The target, a DUF302 domain-containing protein: MRYLLIATLALFGSLSIPPAHAGGNGLITLRSAHSMTRTIQRLRSALRAKGMSVFAQIDHARGAGRVGLELRPTTLLIFGNPKMGTLLMECKQGVGIDLPQKMLAWRDARGRVWLTYNDPRYLAGRHHLGRCGAATIRKMSVILRRFAKAAVAP

The starting binder, a nanobody (VHH): QVQLQESGGGLVQAGGSLRLSCAASGSIGTIEEMGWYRQAPGKLRELVAAITNGGSTEYADSVKGRFTISRDNAKNTVYLQMNSLKAEDTAVYYCNAAIRRGYITLPYWGQGTQVTVSS

The predicted pose of the binder on its target:
């Protein structure tokens, strides 16, 4: 029974990481106050207000339809700038598999709209960056949270 | 191949007006948004104005009330009417289009057109 360790963490940790977000997998998920279209539009606006380039938008649901399958609305936005990515790849070139940064807008079966992105700290752990790139990871974490909040906030 | 051709740039006195045009040509796709960005020397490229295929517009705060973006969907062309021009509007202006093919939307850029506002 994990009650002993979980009960200790319940004072500050384990109850604050809901299973619906698959805690520990490096994903940060926010509920959007807006439709799919508005969430994506607000994200694009926030990105370009800060000089970020949008490299691609992938409509997975449209992709599913092209092969005769159904998928609820699911759209990926890929964006960034080369400076921050290069600083991380100078630490470990292989981190490039997880770059550029991206955010997924998706609508669940109950009609709720979510925005999901990779926690840069998870990527730092996955690629064993140690202290290399730590300032870039902190800056990236702050910036991505700001973009996500701008996209989803009322 | 998609190509974006800007026109209408040039030299104008402060307080004057210019109208930029950008026509998209080449491979067939769905243009979801067109817009204008600008870059002054030593500065980052910034959004000026954008318009979606549904007609929704966005403007930089610095140009609101002076610039108007419009679109002719039949011609795949976007326009930027620039009134009450100021020296700070001097920049290279780039056309941008977000174009969907299949289920992927990519950005496309023009070569840029110089706008110079003199005192």
């Amino acid at each position: 029974m994990r009650y002993l360790l979980i009960a200790t963490l319940a004072l500050f940790g384990s109850l604050s990481i809901p299973p619906a977000h698959a805690g520990g997998n490096g994903l940060i998920t926010l509920r959007s106050a807006h439709s799919m279209t508005r969430t994506i539009q607000r994200l694009r606006s926030a990105l370009r207000a800060k000089g970020m380039s949008v490299f691609a938008q992938i409509d997975h649901a449209r992709g599913a339809g092209r092969v005769g399958l159904e998928l609820r609305p699911t759209t990926l936005l890929i964006f960034g700038n080369p400076k921050m990515g290069t600083l991380l790849m100078e630490c470990k070139q292989g981190v490039g598999i997880d770059l550029p940064q991206k955010m997924l807008a998706w609508r669940d079966a109950r009609g709720r709209v979510w925005l999901t992105y990779n926690d840069p700290r998870y990527l730092a752990g996955r690629h064993h960056l140690g202290r290399c790139g730590a300032a870039t990871i902190r800056k990236m974490s702050v910036i991505l949270r700001r973009f996500a909040k701008a996209a989803v906030a009322p | 191949q998609v190509q974006l051709q800007e026109s209408g740039g040039g030299l104008v006195q402060a307080g004057g007006s210019l109208r930029l045009s950008c026509a998209a040509s080449g491979s067939i796709g769905t243009i979801e948004e067109m817009g204008w960005y600008r870059q002054a020397p030593g500065k980052l490229r910034e959004l000026v104005a954008a318009i979606t295929n549904g007609g929704s517009t966005e403007y930089a705060d610095s140009v609101k009330g002076r610039f108007t973006i419009s679109r002719d969907n039949a011609k795949n062309t976007v326009y930027l009417q620039m009134n009450s021009l100021k020296a700070e509007d001097t920049a290279v202006y780039y056309c941008n289009a977000a174009i969907r093919r299949g289920y992927i939307t990519l950005p496309y850029w023009g070569q840029g057109t110089q706008v110079t506002v003199s005192s």

The site comprised target strand residues V54 to D59 and neighbouring helical residues, including the positively charged R44, R48, R62 and R66. The binder's CDR3 loop paired with the strand through backbone hydrogen bonds, while its E33, L47 and E58 met target R48. Numbering is sequential along each chain and follows no antibody scheme. All structures and outcomes described here were computed, not measured, and real binding may differ.

## Design 1: T30S+Y103D

Binder T30, in CDR1, had no lasting contact with the target. Y103, in CDR3, lay against target I58, D59, R62, G63 and R66 and formed a backbone hydrogen bond with D59. Given T30S+Y103D, the binder was predicted to bind far worse than the starting design, which remained the reference, meaning the best design so far.

S30 stayed clear of the target. D103 kept the backbone bond but packed against only R62 and G63, so the missing aromatic ring was the likely cause.

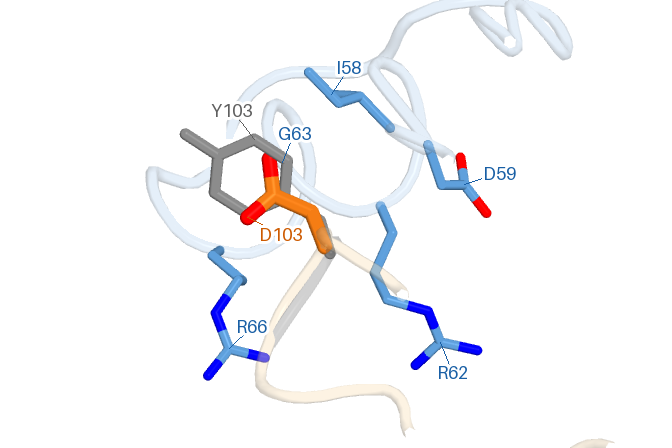
Y103D, with the old side chain in gray, the new one in orange, and target I58, D59, R62, G63 and R66 in blue. Only one of the repeated predictions is pictured each time, with dashes for its possible hydrogen bonds; the text goes by what most predictions agree on, which may be fewer bonds.

## Design 2: T30R+Y103D

Aspartate again replaced the broadly packed Y103, while the noncontacting T30 became arginine. This variant's predicted affinity was far lower than the reference's.

R30 found no stable partner, and D103 behaved as before. Two very different residues at position 30 had given the same result, which pointed to the shared Y103D.

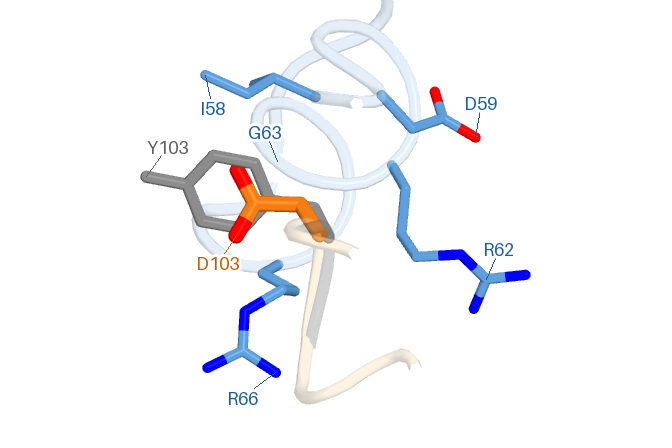
Y103D beside target I58, D59, R62, G63 and R66.

## Design 3: G102E+Y103P+P107D

Y103 was mutated along with two other CDR3 residues: G102, which grazed target R62 and R66, and P107, which grazed V54 and F55. Together the mutations yielded a far looser binder in the prediction.

The model could not place it reliably, so its contacts were unknown. Proline lacks both an aromatic ring and a backbone amide hydrogen, and may have disrupted the pairing with target D59.

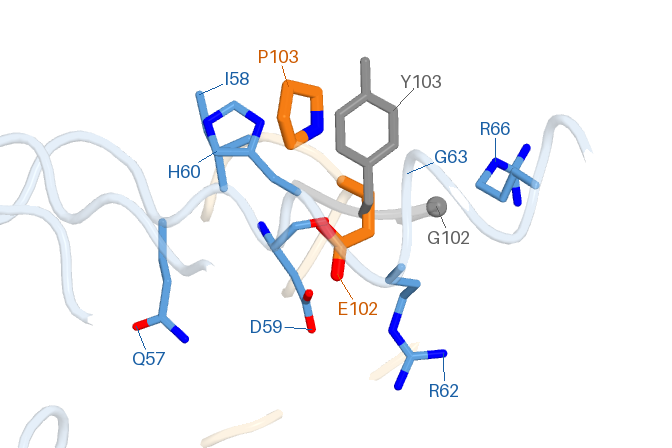
Y103P and G102E, overlaid on the reference pose, near target D59, R62, G63 and R66.

## Design 4: E58Y+P107Y

Tyrosines replaced the lightly contacting P107 and binder E58, a CDR2 residue that hydrogen-bonded to target S45 and formed a salt bridge with R48. With this pair, the modelled association deteriorated sharply.

Y107 packed against target R44, V54, F55 and A56 and added a backbone hydrogen bond with F55. However, Y58 held no lasting contact, and binder L106 left target A56. These losses probably outweighed the new packing.

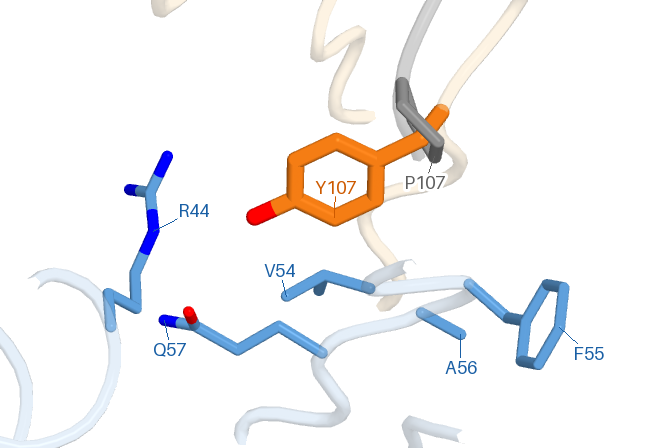
P107Y with target R44, V54, F55, A56 and Q57.

## Design 5: R100W+Y103T+P107E

In CDR3, R100 rested against target R62 despite their like charges, Y103 covered the patch around D59, and P107 skimmed the strand. The binder bearing all three mutations was predicted to underperform the reference by a wide margin.

No dependable pose emerged. Threonine probably could not cover the tyrosine's patch, although its effect could not be separated from the others.

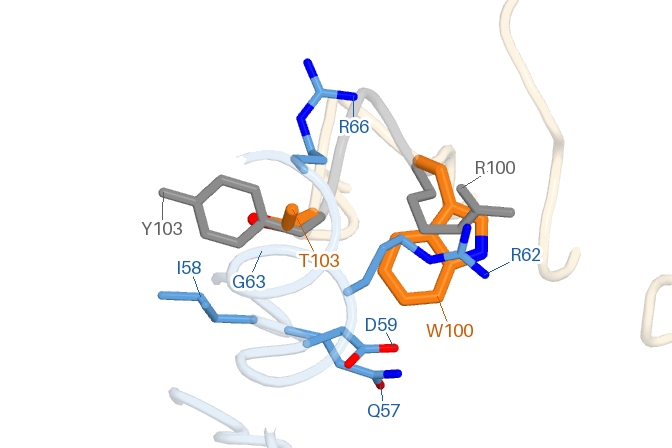
Y103T and R100W, overlaid on the reference pose, near target I58, D59, R62 and R66.

## Design 6: G102P+Y103R+T105I

This design altered G102 and both CDR3 residues that paired with the target backbone, Y103 at D59 and T105 at Q57. It hurt predicted binding severely.

The pose was again uncertain. Proline may have restricted the loop, and R103 would have brought positive charge toward target R62 and R66.

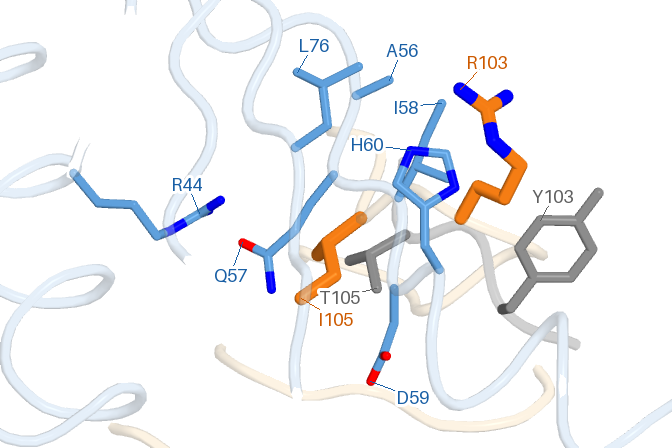
Y103R and T105I, overlaid on the reference pose, near target A56, Q57, I58 and D59.

## Design 7: S56A+A98D+I104F

Binder S56, in CDR2, brushed target Q41. In CDR3, A98 brushed target R44 and I104 packed against I58. Given these mutations, the binder was expected to bind far worse than the reference.

Without a reliable pose, contacts could not explain the result. A new charge at the loop's base or a bulkier residue at 104 might have distorted CDR3.

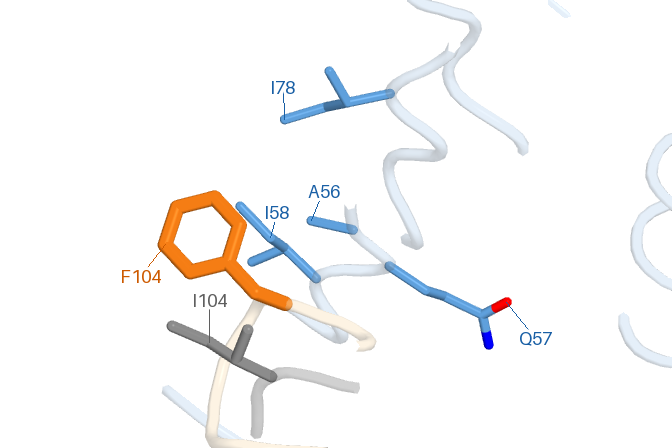
I104F, overlaid on the reference pose, near target A56, Q57, I58 and I78.

## Design 8: E58Q+R100E

One mutation neutralized binder E58, a salt-bridge partner of target R48. The other reversed the charge of R100, next to target R62. Predicted affinity was higher, and this design became the reference.

Q58 hydrogen-bonded to R48 and to both the side chain and backbone of target S45, while E100 formed a salt bridge with R62. Binder A50 gained packing against R48, and Y103 lost its packing against target D59. Glutamine's amide can donate hydrogen bonds as well as accept them, which may have suited S45. The new charge pair was also a plausible cause, and neither mutation was tested alone.

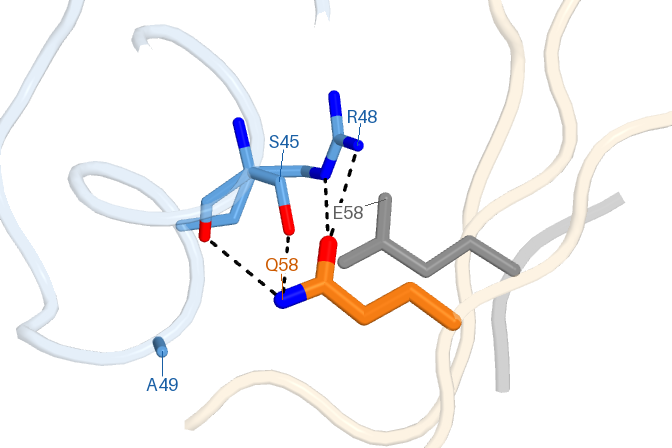
E58Q with target S45, R48 and A49.

## Design 9: I104G+L106I+P107L

These CDR3 residues followed the target strand, with I104 against I58, L106 against A56 and P107 just reaching V54 and F55. Applied to the new reference, the mutations yielded a far looser predicted binder.

The model settled on no clear pose. A flexible glycine and the loss of a rigid proline may have left the loop less ready to pair with the strand.

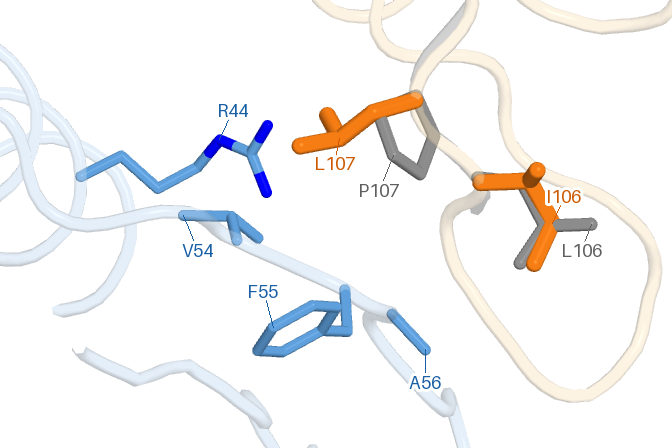
P107L and L106I, overlaid on the reference pose, near target R44, V54, F55 and A56.

## Design 10: A50Q+G102E

Binder A50, in CDR2, sat against target R48, and G102 lay at the fringe of target R62 and R66. With both enlarged, the modelled association deteriorated.

Q50 still packed against R48, and E102 formed a salt bridge with R66. Binder E100, however, now lay close to the like-charged target D59. That repulsion, or crowding at position 50, may have offset the added bridge.

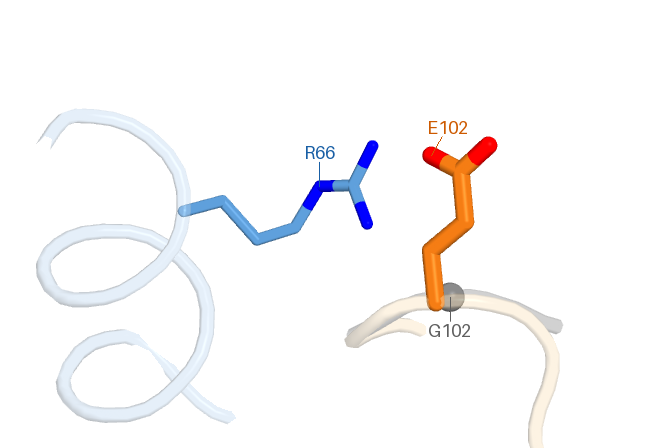
G102E with target R66.

## Design 11: T52V+E100R+G102S

Binder T52, in CDR2, grazed target Q41. E100 held the salt bridge with target R62, and G102 had little contact with R62 or R66. The binder bearing these mutations outperformed the reference in the prediction and took its place.

S102 hydrogen-bonded to R66 and packed against it, while V52 only brushed target Q41 and R48. Binder Y103 regained its packing against D59, and I104 lost its own against I58. The restored R100 again faced R62, so that salt bridge appeared dispensable. The small, polar serine offered a likely explanation, though it was not isolated.

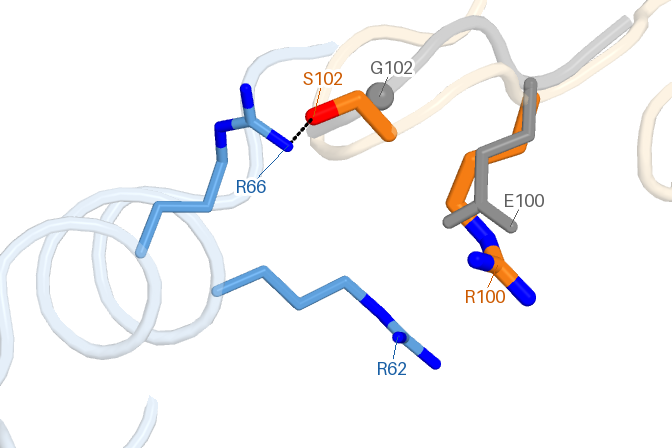
G102S and E100R with target R62 and R66.

## Design 12: V52Y+N53Y

Next came tyrosines at CDR2 residues V52 and N53, both of which lightly touched target Q41. The pair hurt predicted binding and was not kept.

Y52 packed against Q41 and binder E33 against target R44, but Y53 found no steady partner. These contacts did not explain the decline.

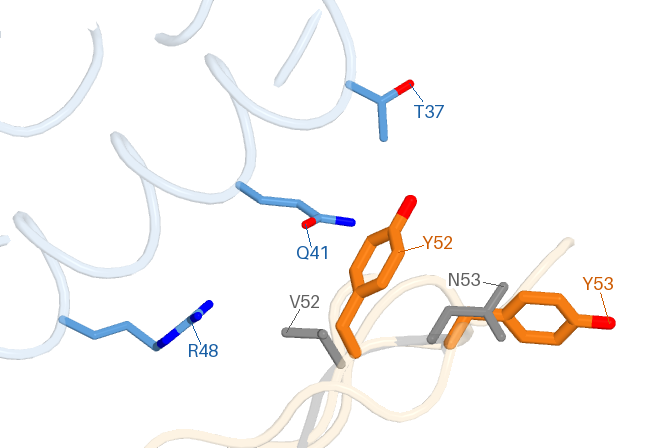
V52Y and N53Y with target T37, Q41 and R48.

## Design 13: V52F+T105I

Binder V52 skimmed target Q41 and R48, and T105 shared a backbone hydrogen bond with target Q57. Given larger hydrophobic residues at both, the binder was expected to bind far worse than the reference.

I105 kept the bond and added packing against Q57, while F52 and binder Y37 met R48. The added contacts gave no clear reason for the loss, though an aromatic residue at 52 may have crowded the interface, as it might have in design 12.

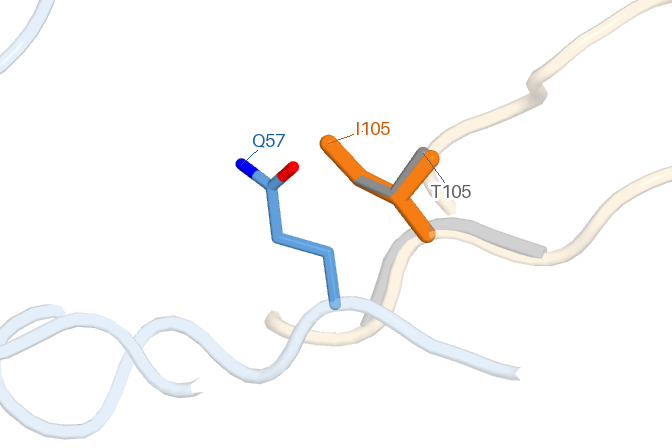
T105I with target Q57.

## Design 14: R100H+Y103H+L106Q

In the reference, R100 lay against target R62, Y103 spanned its patch from I58 to R66, and L106 covered A56. The variant's computed affinity was far lower.

H100 hydrogen-bonded to R62. H103 kept the backbone bond but no longer reached I58 or R66, and Q106 merely grazed target F55. Reduced nonpolar packing probably cost more than the new bond returned.

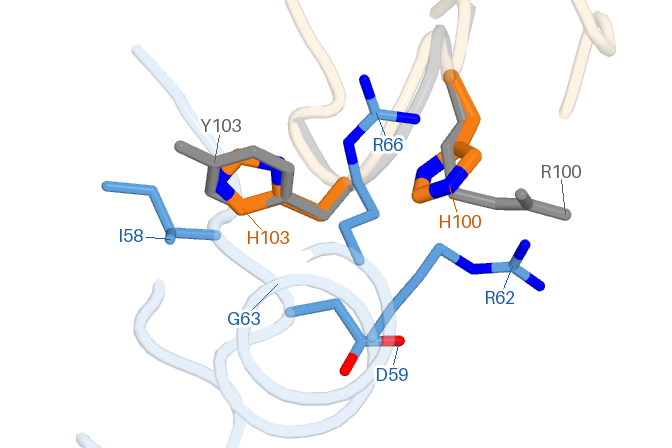
Y103H and R100H with target I58, D59, R62, G63 and R66.

## Design 15: E33Q+Y103N

Binder E33, in CDR1, by now formed salt bridges with both target R44 and R48, while Y103 held the patch around D59. With amides at both positions, the predicted association deteriorated greatly.

No trustworthy pose was found. Removing the charge and the ring together may have weakened two separate parts of the interface.

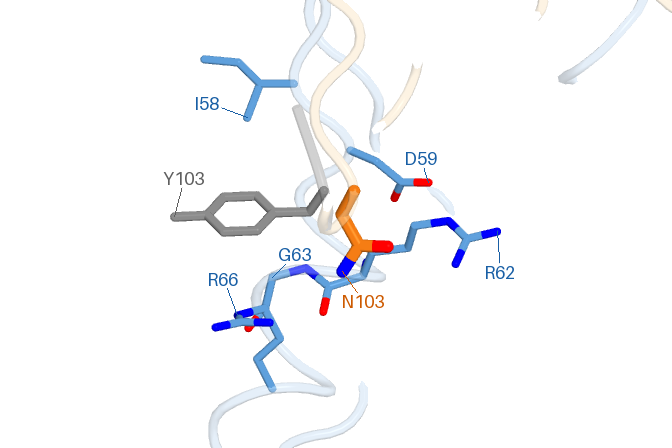
Y103N, overlaid on the reference pose, near target I58, D59, R62, G63 and R66.

## Design 16: Q58E+Y103D

Binder Q58, hydrogen-bonded to target S45 and R48, reverted to glutamate, and the well-packed Y103 became aspartate. This binder was predicted to fall far short of the reference.

E58 recovered its salt bridge with R48 but lost the bond to the S45 backbone. D103 again failed to reach target I58 and R66, the likelier cause in view of designs 1 and 2.

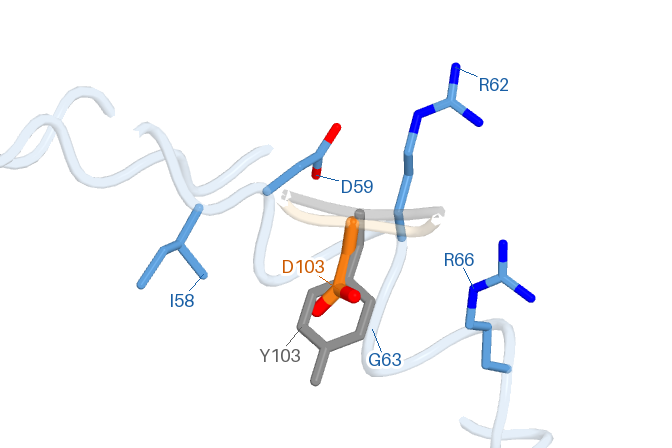
Y103D among target I58, D59, R62, G63 and R66.

## The final design

Design 11 was the best overall. It differed from the start by T52V+E58Q+G102S and was predicted to bind far better, with a confidently modelled interface.

Its sequence: QVQLQESGGGLVQAGGSLRLSCAASGSIGTIEEMGWYRQAPGKLRELVAAIVNGGSTQYADSVKGRFTISRDNAKNTVYLQMNSLKAEDTAVYYCNAAIRRSYITLPYWGQGTQVTVSS

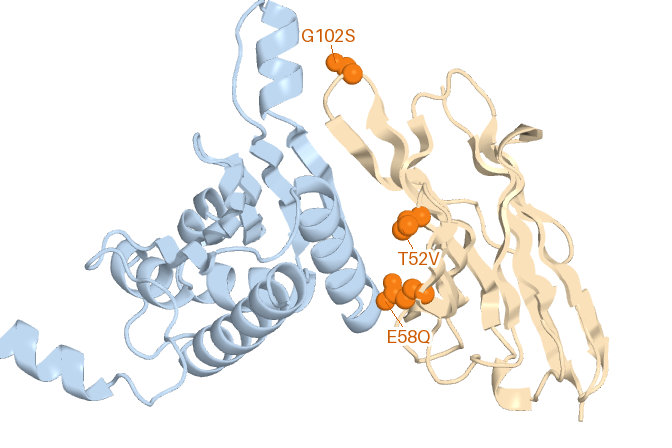
The final complex, with the target in pale blue, the binder in pale orange, and side chains that differ from the start as orange spheres.

The predictions favored a CDR3 that paired with the target strand, binder 103 with D59 and 105 with Q57, and that placed a leucine at 106 over A56. Tyrosine at 103 had the strongest support: every design replacing it fared far worse, although each carried other mutations. Around target R44, S45 and R48, the favored binder offered an acidic E33, a hydrogen-bonding Q58, and nonpolar packing from L47 and a small A50. A small polar residue at binder 102 appeared to suit target R66.

The predictions disfavored designs with aromatic residues at binder 52 or 58, isoleucine at 105, or new prolines or glycines in CDR3. Although the site was rich in arginine, extra salt bridges were no reliable gain. The favored design met those arginines largely through packing and neutral hydrogen bonds, with E33 supplying the charge pairing.